User: The target is the quinol monooxygenase YgiN from Novosphingobium.

Target sequence: MQITAIVRLEVKPESMDAISATMREAIDVASAKPDCAMIDVTLAANDDPVMYLYEKWSSQDALDAHVASDFMQDLLGKLPGWLTAPPQVTIARTLQNEPVEG

Starting nanobody, numbered sequentially like the target: QVQLQESGGGTVQPGGSLKLSCSAAPEITSSIYYMGWFRQAPGQEREFVAGISWRRGKTYYADSVKGRFTISRDNAMNAVYLQMNSVKAEDTAVYYCAALRNKYGVLWPELIDYWGQGTQVTVSS

Here is the predicted structure of the unmutated complex.
């Protein structure tokens, strides 16, 4: 089941350049994986130091494997030094035309 | 039951060095993704100091301590250390060891699964 990860990050203004560089690498890493249908990393439209990530993965298992990777674990390890608040993460699934039979 | 135990706090001169230790109970080490150090000065929030990924040994630092502090892990001792060099007055705080079990989480106070009781570091001239 395809899933969407929606992430909001409140960033220390002085860390925007560093996190942006890492996020450009994250786009390349995620996009190279067949299970990643989409990744979009955006900034707040105003001057607020806020990032939004929008990612689609073919399954929860695919996202779990990506998060467990060396690259992603290193990214998560860096976040405490870059953020002003804990990450806000929402996981959603694609609306389907027909319900899965239980 | 105590899951994390800090030691090594004390008084140190500005420019001096101090090494903090944190031992983790063996029963929790298989479930930990990150360990780290936080600190809290009077009237302030706990702030991130340094972190280490448990499996990979990758290290991370707050900007205020980069180049001065080093975090490390000893697999045999189930321990994490914080080597504090070139200490400054602003490093005076209670230092807390922390452990995080969630591979999706970050070392953030509200997300921490285990805390030590804290050890006082005082930088005094």
């Amino acid at each position: 089941m395809q899933i969407t990860a929606i992430v909001r990050l409140e960033v220390k203004p002085e860390s925007m350049d560093a996190i942006s560089a890492t996020m450009r690498e994250a786009i390349d890493v995620a996009s190279a994986k067949p299970d990643c249908a989409m990744i979009d990393v955006t900034l707040a439209a105003n001057d607020d130091p806020v990032m939004y990530l929008y990612e689609k993965w073919s399954s929860q298992d695919a996202l779990d494997a990506h998060v467990a990777s060396d690259f992603m674990q290193d990214l998560l390890g860096k976040l405490p030094g870059w953020l002003t608040a804990p990450p806000q993460v929402t996981i959603a699934r694609t609306l389907q035309n027909e319900p899965v039979e239980g | 039951q105590v899951q994390l135990q800090e030691s090594g706090g004390g008084t140190v001169q500005p420019g001096g060095s101090l090494k903090l230790s944190c031992s983790a109970a063996p029963e929790i080490t298989s479930s930990i993704y990150y360990m780290g150090w936080f600190r809290q000065a009077p009237g302030q929030e706990r702030e991130f100091v340094a972190g280490i990924s448990w499996r990979r040994g990758k290290t991370y630092y707050a900007d205020s301590v980069k180049g001065r502090f080093t975090i490390s892990r000893d697999n045999a001792m189930n321990a994490v250390y914080l080597q504090m060099n070139s200490v400054k007055a602003e490093d005076t705080a209670v230092y807390y060891c922390a452990a995080l079990r969630n591979k999706y989480g970050v070392l953030w106070p509200e997300l921490i699964d285990y805390w030590g009781q804290g050890t006082q570091v005082t930088v005094s001239s």

Model: All structures and binding outcomes here are computed predictions, not assay measurements.

User: In the first trial, which way do K58Y, L100G and K103R move binding?

Model: Predicted binding deteriorates sharply. The binder's Lys103 in CDR3 has a backbone hydrogen bond to target Gln73, while its Lys58 and Leu100 make little or no contact. The variant has no reliable pose, so the cause is unclear.

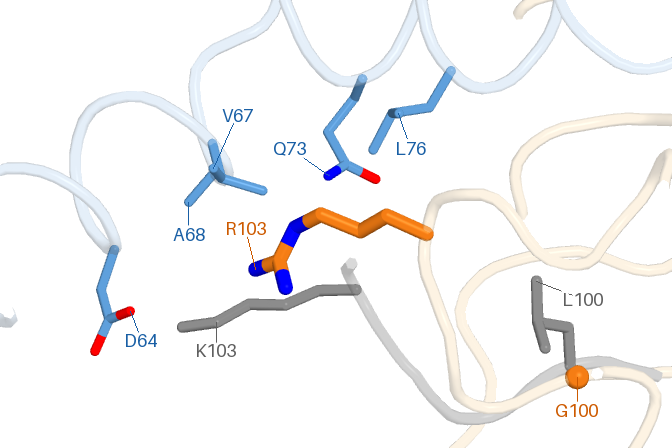
K103R and L100G overlaid on the earlier pose near target Asp64, Val67 and Gln73, with old side chains gray, new ones orange and target residues blue. Only one of the repeated predictions is pictured each time, with dashes for its possible hydrogen bonds; only those that persist from model to model count as bonds in the text.

User: With Y60W, G105F and L107E, how does the binder compare with the best design so far?

Model: It is predicted to bind far worse, with no dependable pose. The binder's Tyr60 in CDR2 hydrogen-bonds to target Asp74 and rests against Gly77 and Lys78. Tryptophan may fit poorly there, though the bulk and charge added to CDR3 could also be responsible.

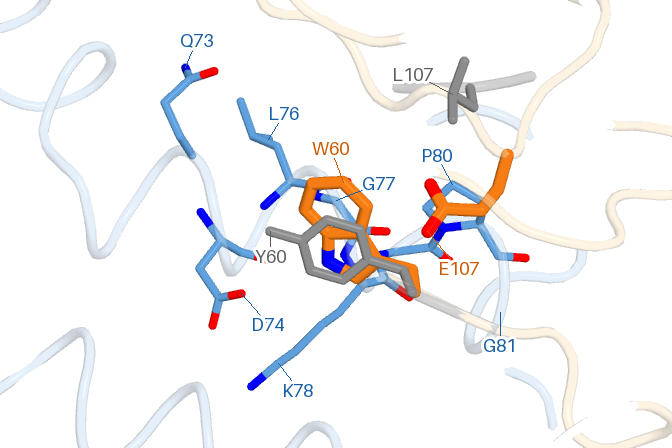
Y60W and L107E overlaid on the earlier pose near target Asp74, Lys78 and Pro80.

User: Do Y104L, G105V and V106E raise, lower or preserve binding?

Model: They lower predicted binding greatly, leaving placement uncertain. The binder's Val106 sits among target Leu76, Leu79, Pro80 and Pro87, a nonpolar patch that probably disfavors glutamate. Leucine also cannot make the hydrogen bond from binder Tyr104 to target Asp64.

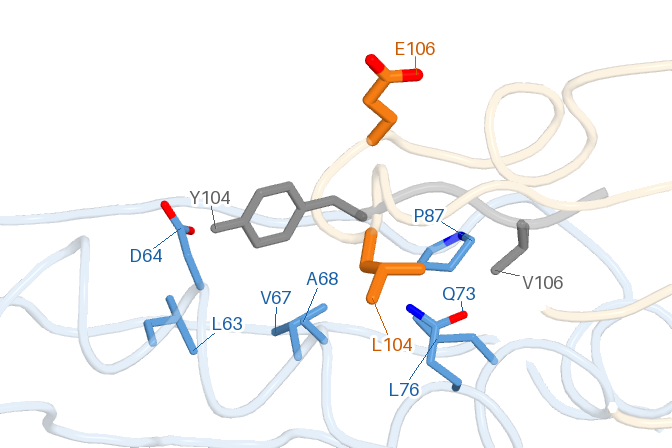
Y104L and V106E near target Asp64, Val67, Leu76 and Pro87.

User: Is the target bound less tightly after Y33E, Y104F and L111P?

Model: Yes, much less tightly in the prediction, and no trustworthy pose emerges. Phenylalanine lacks the hydroxyl that binder Tyr104 can offer target Asp64. The other two positions only graze the target, but proline could distort CDR3.

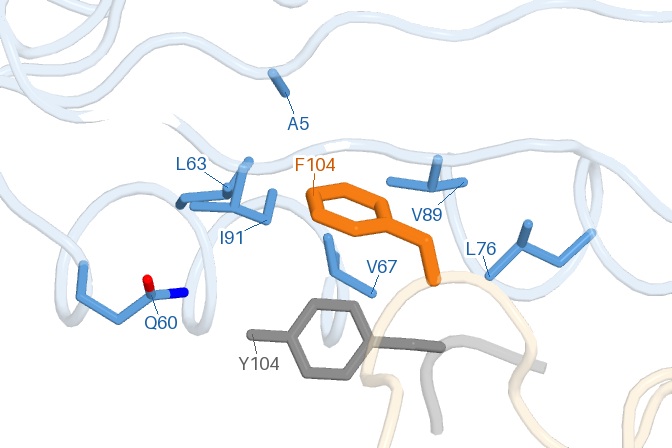
Y104F near target Gln60, Leu63 and Val67.

User: Up, down or flat after Y60D, G105S and L107I?

Model: Far down, by prediction, with the pose unresolved. Aspartate replaces the binder's Tyr60 ring with a negative charge that may repel target Asp74, although the two CDR3 mutations could contribute.

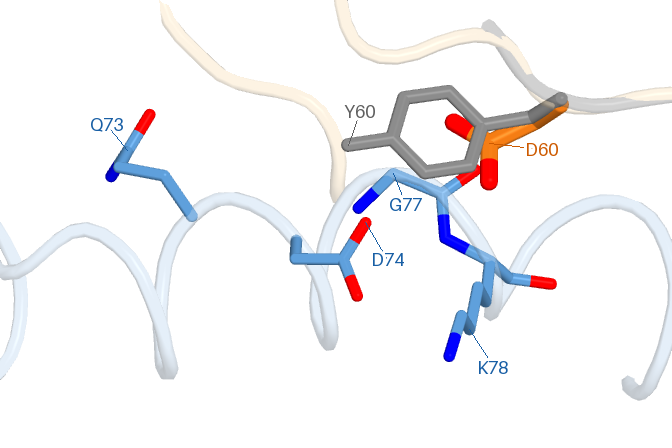
Y60D overlaid on the earlier pose near target Asp74, Gly77 and Lys78.

User: What direction does binding take with Y34F and W108M?

Model: Predicted binding improves, and both mutations carry forward. In CDR1, binder Phe34 gives up tyrosine's hydrogen bonds to target Gln73 but lies against Leu76 as well as Gly77. In CDR3, Met108 keeps target Leu83, Ala85 and Pro86 while losing Pro80 and Thr84, and binder Glu110 and Leu111 now reach target Pro86. Nonpolar packing may compensate for the lost bonds, but neither mutation is tested alone.

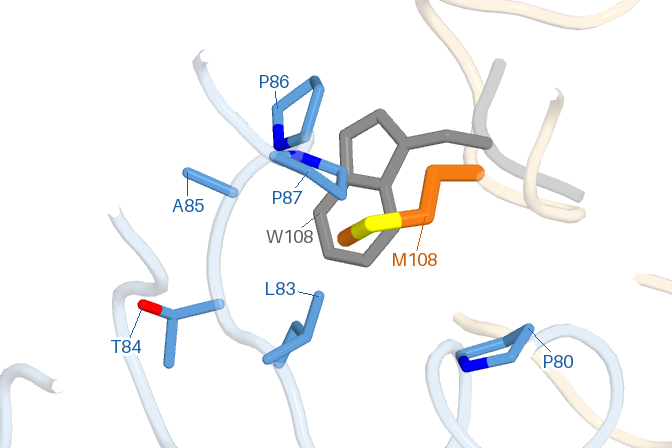
W108M near target Pro80, Leu83, Ala85 and Pro86.

User: How do Y60H and Y104M fare against that design?

Model: The variant is expected to bind far worse. Binder His60 still touches target Asp74, Gly77 and Lys78, and Met104 still touches target Asp64 and Val67. Both hydrogen bonds to the aspartates vanish, however, suggesting that packing alone is insufficient.

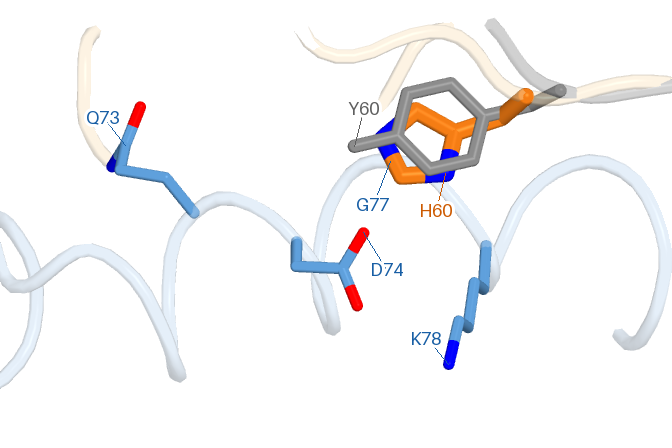
Y60H near target Asp74, Gly77 and Lys78.

User: Is binding raised, lowered or preserved by Y33S, Y60L and L111I?

Model: It is greatly lowered in the prediction. Binder Leu60 retains only target Gly77, and the salt bridge from binder Lys58 to target Asp74 also goes. Ser33 makes no lasting contact and Ile111 keeps target Pro86, so a weakened CDR2 is a plausible cause.

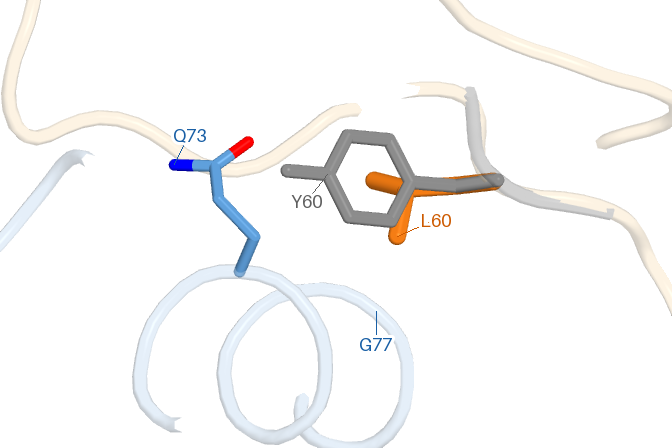
Y60L near target Gln73 and Gly77, with the old binder overlaid on the new pose.

User: Do K103E, G105W and L107V loosen the hold on the target?

Model: Yes, the predicted hold is far weaker, with no credible pose. The binder's Gly105 lies close to target Leu76, where tryptophan may not fit. Reversing the charge of binder Lys103 could also be costly beside this acidic helix.

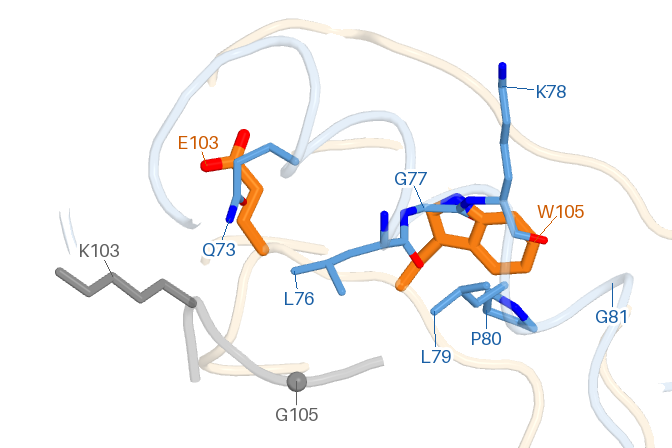
K103E and G105W overlaid on the earlier pose near target Gln73, Leu76 and Pro80.

User: R56Y, Y104W and E110T: up, down or flat?

Model: Steeply down, as computed, and the binder cannot be placed reliably. The mutations remove the side chains that form a salt bridge with target Asp70, hydrogen-bond to Asp64 and touch Pro86, respectively. Their effects cannot be separated.

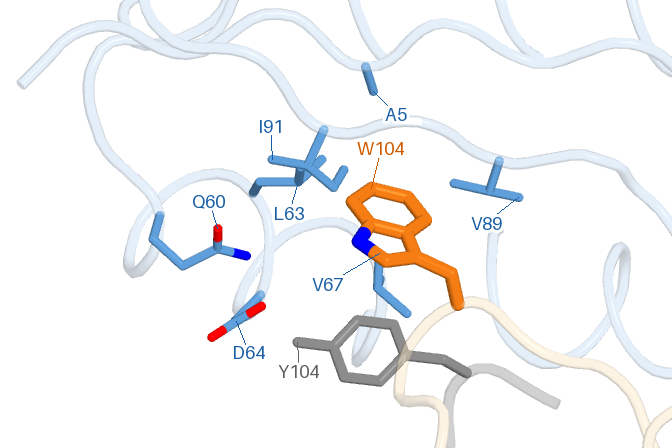
Y104W near target Leu63, Asp64 and Val67.

User: How does binding shift with R56D, Y60T and L107A?

Model: It is predicted to deteriorate severely, without a dependable pose. Binder Asp56 would put a like charge beside target Asp70, and Thr60 is probably too short to replace tyrosine at target Asp74.

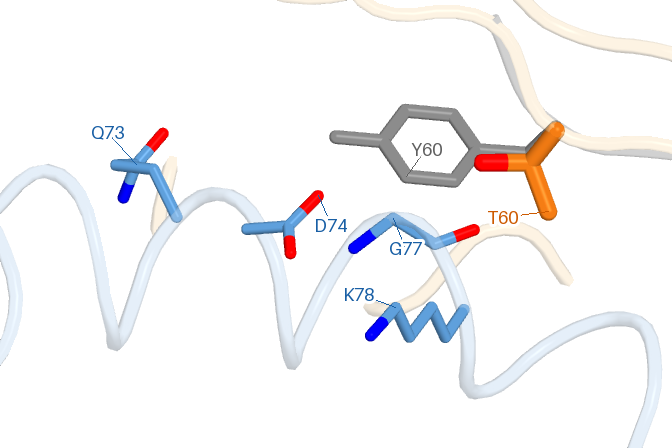
Y60T overlaid on the earlier pose near target Asp74 and Lys78.

User: How does a variant with S53N, R56F and K58H compare with the best design so far?

Model: It is predicted to bind better, and all three CDR2 mutations are kept. Binder Asn53 adds a hydrogen bond to target Gln73, Phe56 spreads over target Ser69, Asp70 and Gln73, and His58 hydrogen-bonds to target Asp70 while touching Asp74. Salt bridges to both aspartates are lost, so close fit may matter more here than opposite charge.

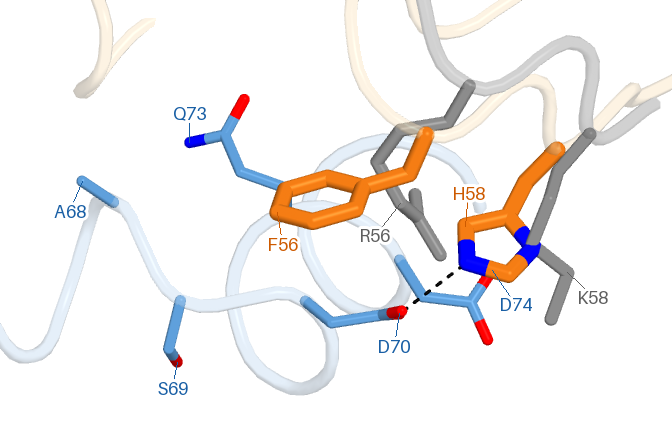
R56F and K58H near target Ser69, Asp70, Gln73 and Asp74.

User: Do Y33H, Y60F and L111F raise, lower or preserve binding?

Model: They lower modelled binding substantially. Without the hydroxyl, binder Phe60 loses target Asp74 and Lys78, touching Gln73 and Gly77. Binder Phe34 also leaves target Leu76 and Gly77. His33 holds no contact, and Phe111's added reach to target Pro87 apparently cannot compensate.

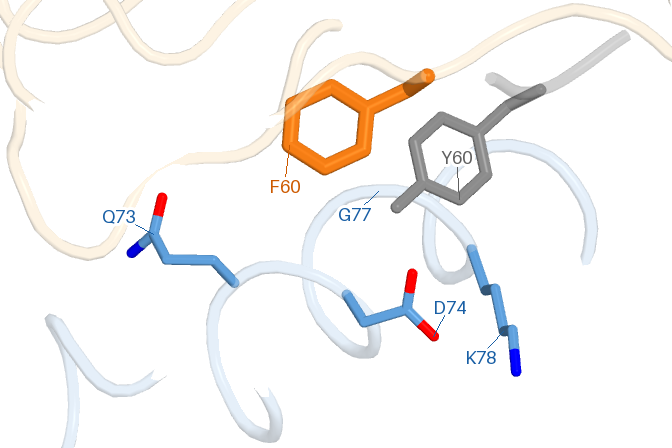
Y60F near target Gln73, Asp74 and Gly77.

User: Will the target be held less tightly after Y104L and L107M?

Model: Yes, less tightly, according to the prediction. By now binder Tyr104 hydrogen-bonds to target Gln60 and Asp64 and packs against Leu63 and Val67, whereas leucine keeps only Val67. Binder position 107 merely brushes target Pro80 either way, which points toward the tyrosine's loss.

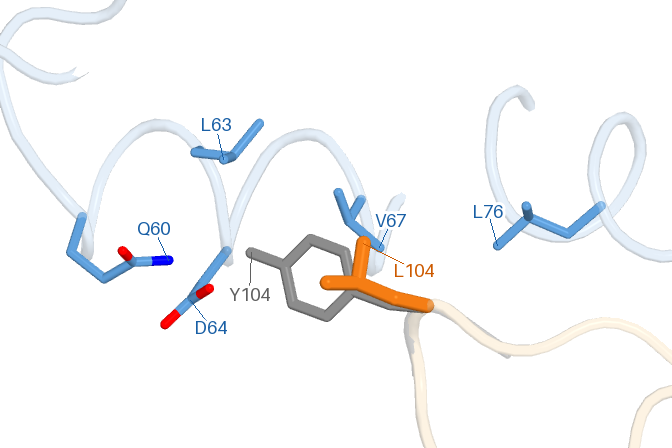
Y104L near target Gln60, Leu63, Asp64 and Val67.

User: Is binding up, down or flat with F34Y, F56L and M108W?

Model: Roughly flat in the prediction, so these are not adopted. Binder Tyr34 regains hydrogen bonds to target Gln73, Trp108 regains target Thr84, and Arg55 forms a salt bridge with target Asp70. Meanwhile, binder Leu56 touches only Asp70, and His58 loses both target aspartates. Gains and losses seem to cancel.

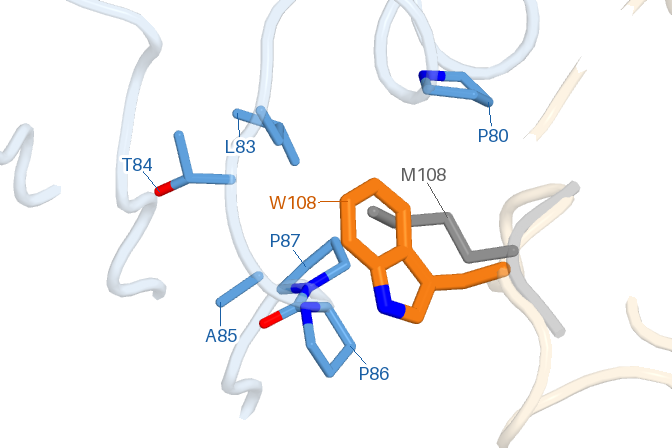
M108W near target Pro80, Leu83, Thr84 and Pro86.

User: Which way does binding go with Y60T, G105R and L107Y?

Model: Predicted binding deteriorates markedly, and the pose is undetermined. Threonine again removes the binder's ring beside target Asp74, while the larger CDR3 side chains may crowd target Leu76 and Pro80.

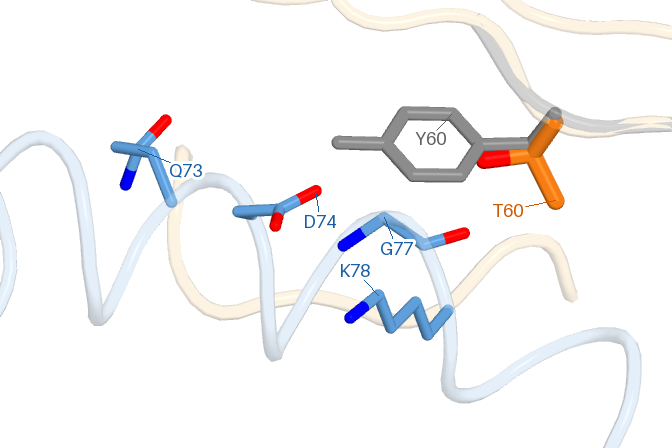
Y60T overlaid on the earlier pose near target Asp74, Gly77 and Lys78.

User: Where do F34Y, R55D and Y104S leave the binder relative to the best design so far?

Model: It is expected to bind far worse. Binder Ser104 loses the hydrogen bonds to target Gln60 and Asp64 and only skims Val67 and Leu76. Asp55 makes no stable contact. Tyr34 bonds to target Gln73 as in the comparable variant earlier, making it the least likely cause.

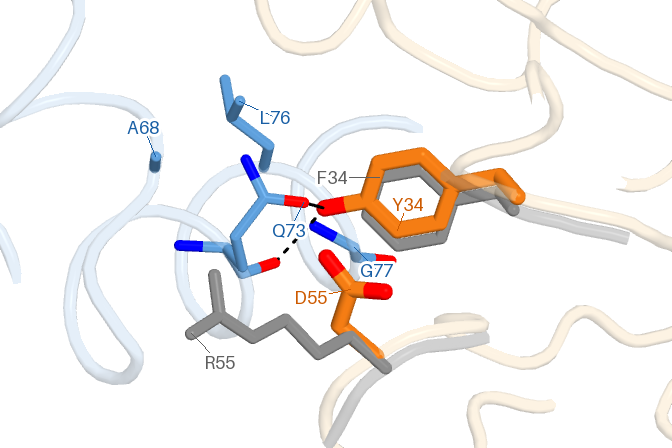
F34Y and R55D near target Ala68, Gln73 and Gly77.

User: Do F34W, N53Y and F56G strengthen, weaken or preserve binding?

Model: They greatly weaken predicted binding. Binder Trp34 hardly reaches the target despite its size, Tyr53 touches target Gln73 without hydrogen-bonding, and Gly56 gives up the ring's packing. Bonds from binder His58 to target Asp70 and from Lys103 to target Gln73 also disappear, suggesting a disturbed fit along this helix.

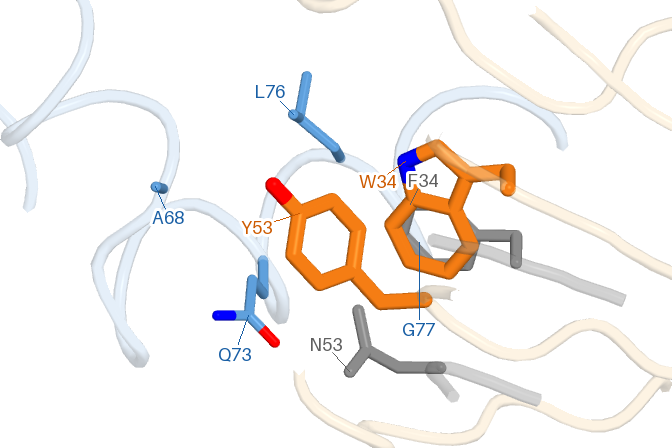
F34W and N53Y near target Gln73, Leu76 and Gly77.

User: Is the target bound less tightly after L100V, R101L and L111Q?

Model: No, it is predicted to be bound more tightly, and all three are kept. Binder positions 100 and 101 have no persistent target contact before or after, Gln111 touches target Pro86 as leucine does, and Phe34 loses target Gln73. The contacts do not explain the gain, which might come from the shape of CDR3.

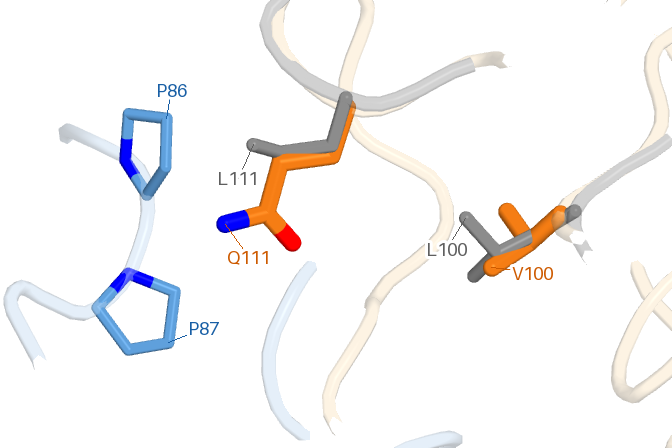
L111Q and L100V with target Pro86 and Pro87.

User: Which design is best overall, and what does this target want?

Model: The best carries Y34F, S53N, R56F, K58H, L100V, R101L, W108M and L111Q. It has a confidently modelled interface and is predicted to bind far better than the start.

Final sequence: QVQLQESGGGTVQPGGSLKLSCSAAPEITSSIYFMGWFRQAPGQEREFVAGINWRFGHTYYADSVKGRFTISRDNAMNAVYLQMNSVKAEDTAVYYCAAVLNKYGVLMPEQIDYWGQGTQVTVSS

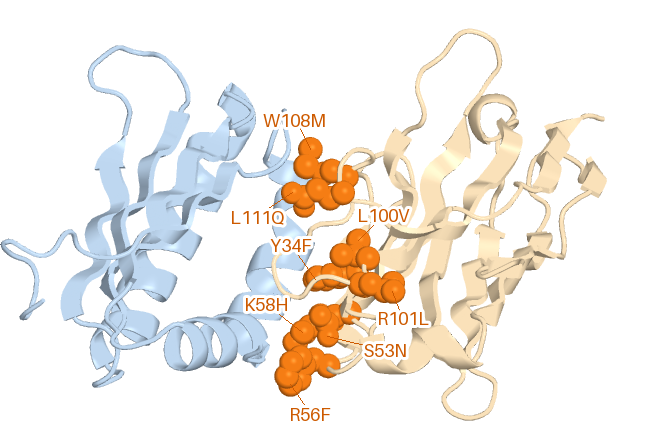
The final complex, with the target pale blue, the binder pale orange and side chains that differ from the start as orange spheres.

The predictions favor tyrosines at binder positions 60 and 104, each combining ring packing with hydrogen bonding: Tyr60 to target Asp74, and Tyr104 to target Gln60 and Asp64. Every variant replacing either fares worse, though always with other mutations present.

They also favor nonpolar binder residues on the target's hydrophobic surface: Val106 among Leu76, Leu79, Pro80 and Pro87, Met108 against Pro80, Leu83 and Ala85, and Phe34 against Leu76 and Gly77. Tyr34 and Trp108 appear workable too. Around target Asp70 and Gln73, the favored binder combination is polar Asn53 and His58 with aromatic Phe56, without needing a salt bridge.

The predictions argue for avoiding acidic residues facing the target's aspartates or its hydrophobic patch, and for leaving binder Lys103, Gly105 and Leu107 unchanged. Those cautions are tentative, since no trial isolates a single mutation.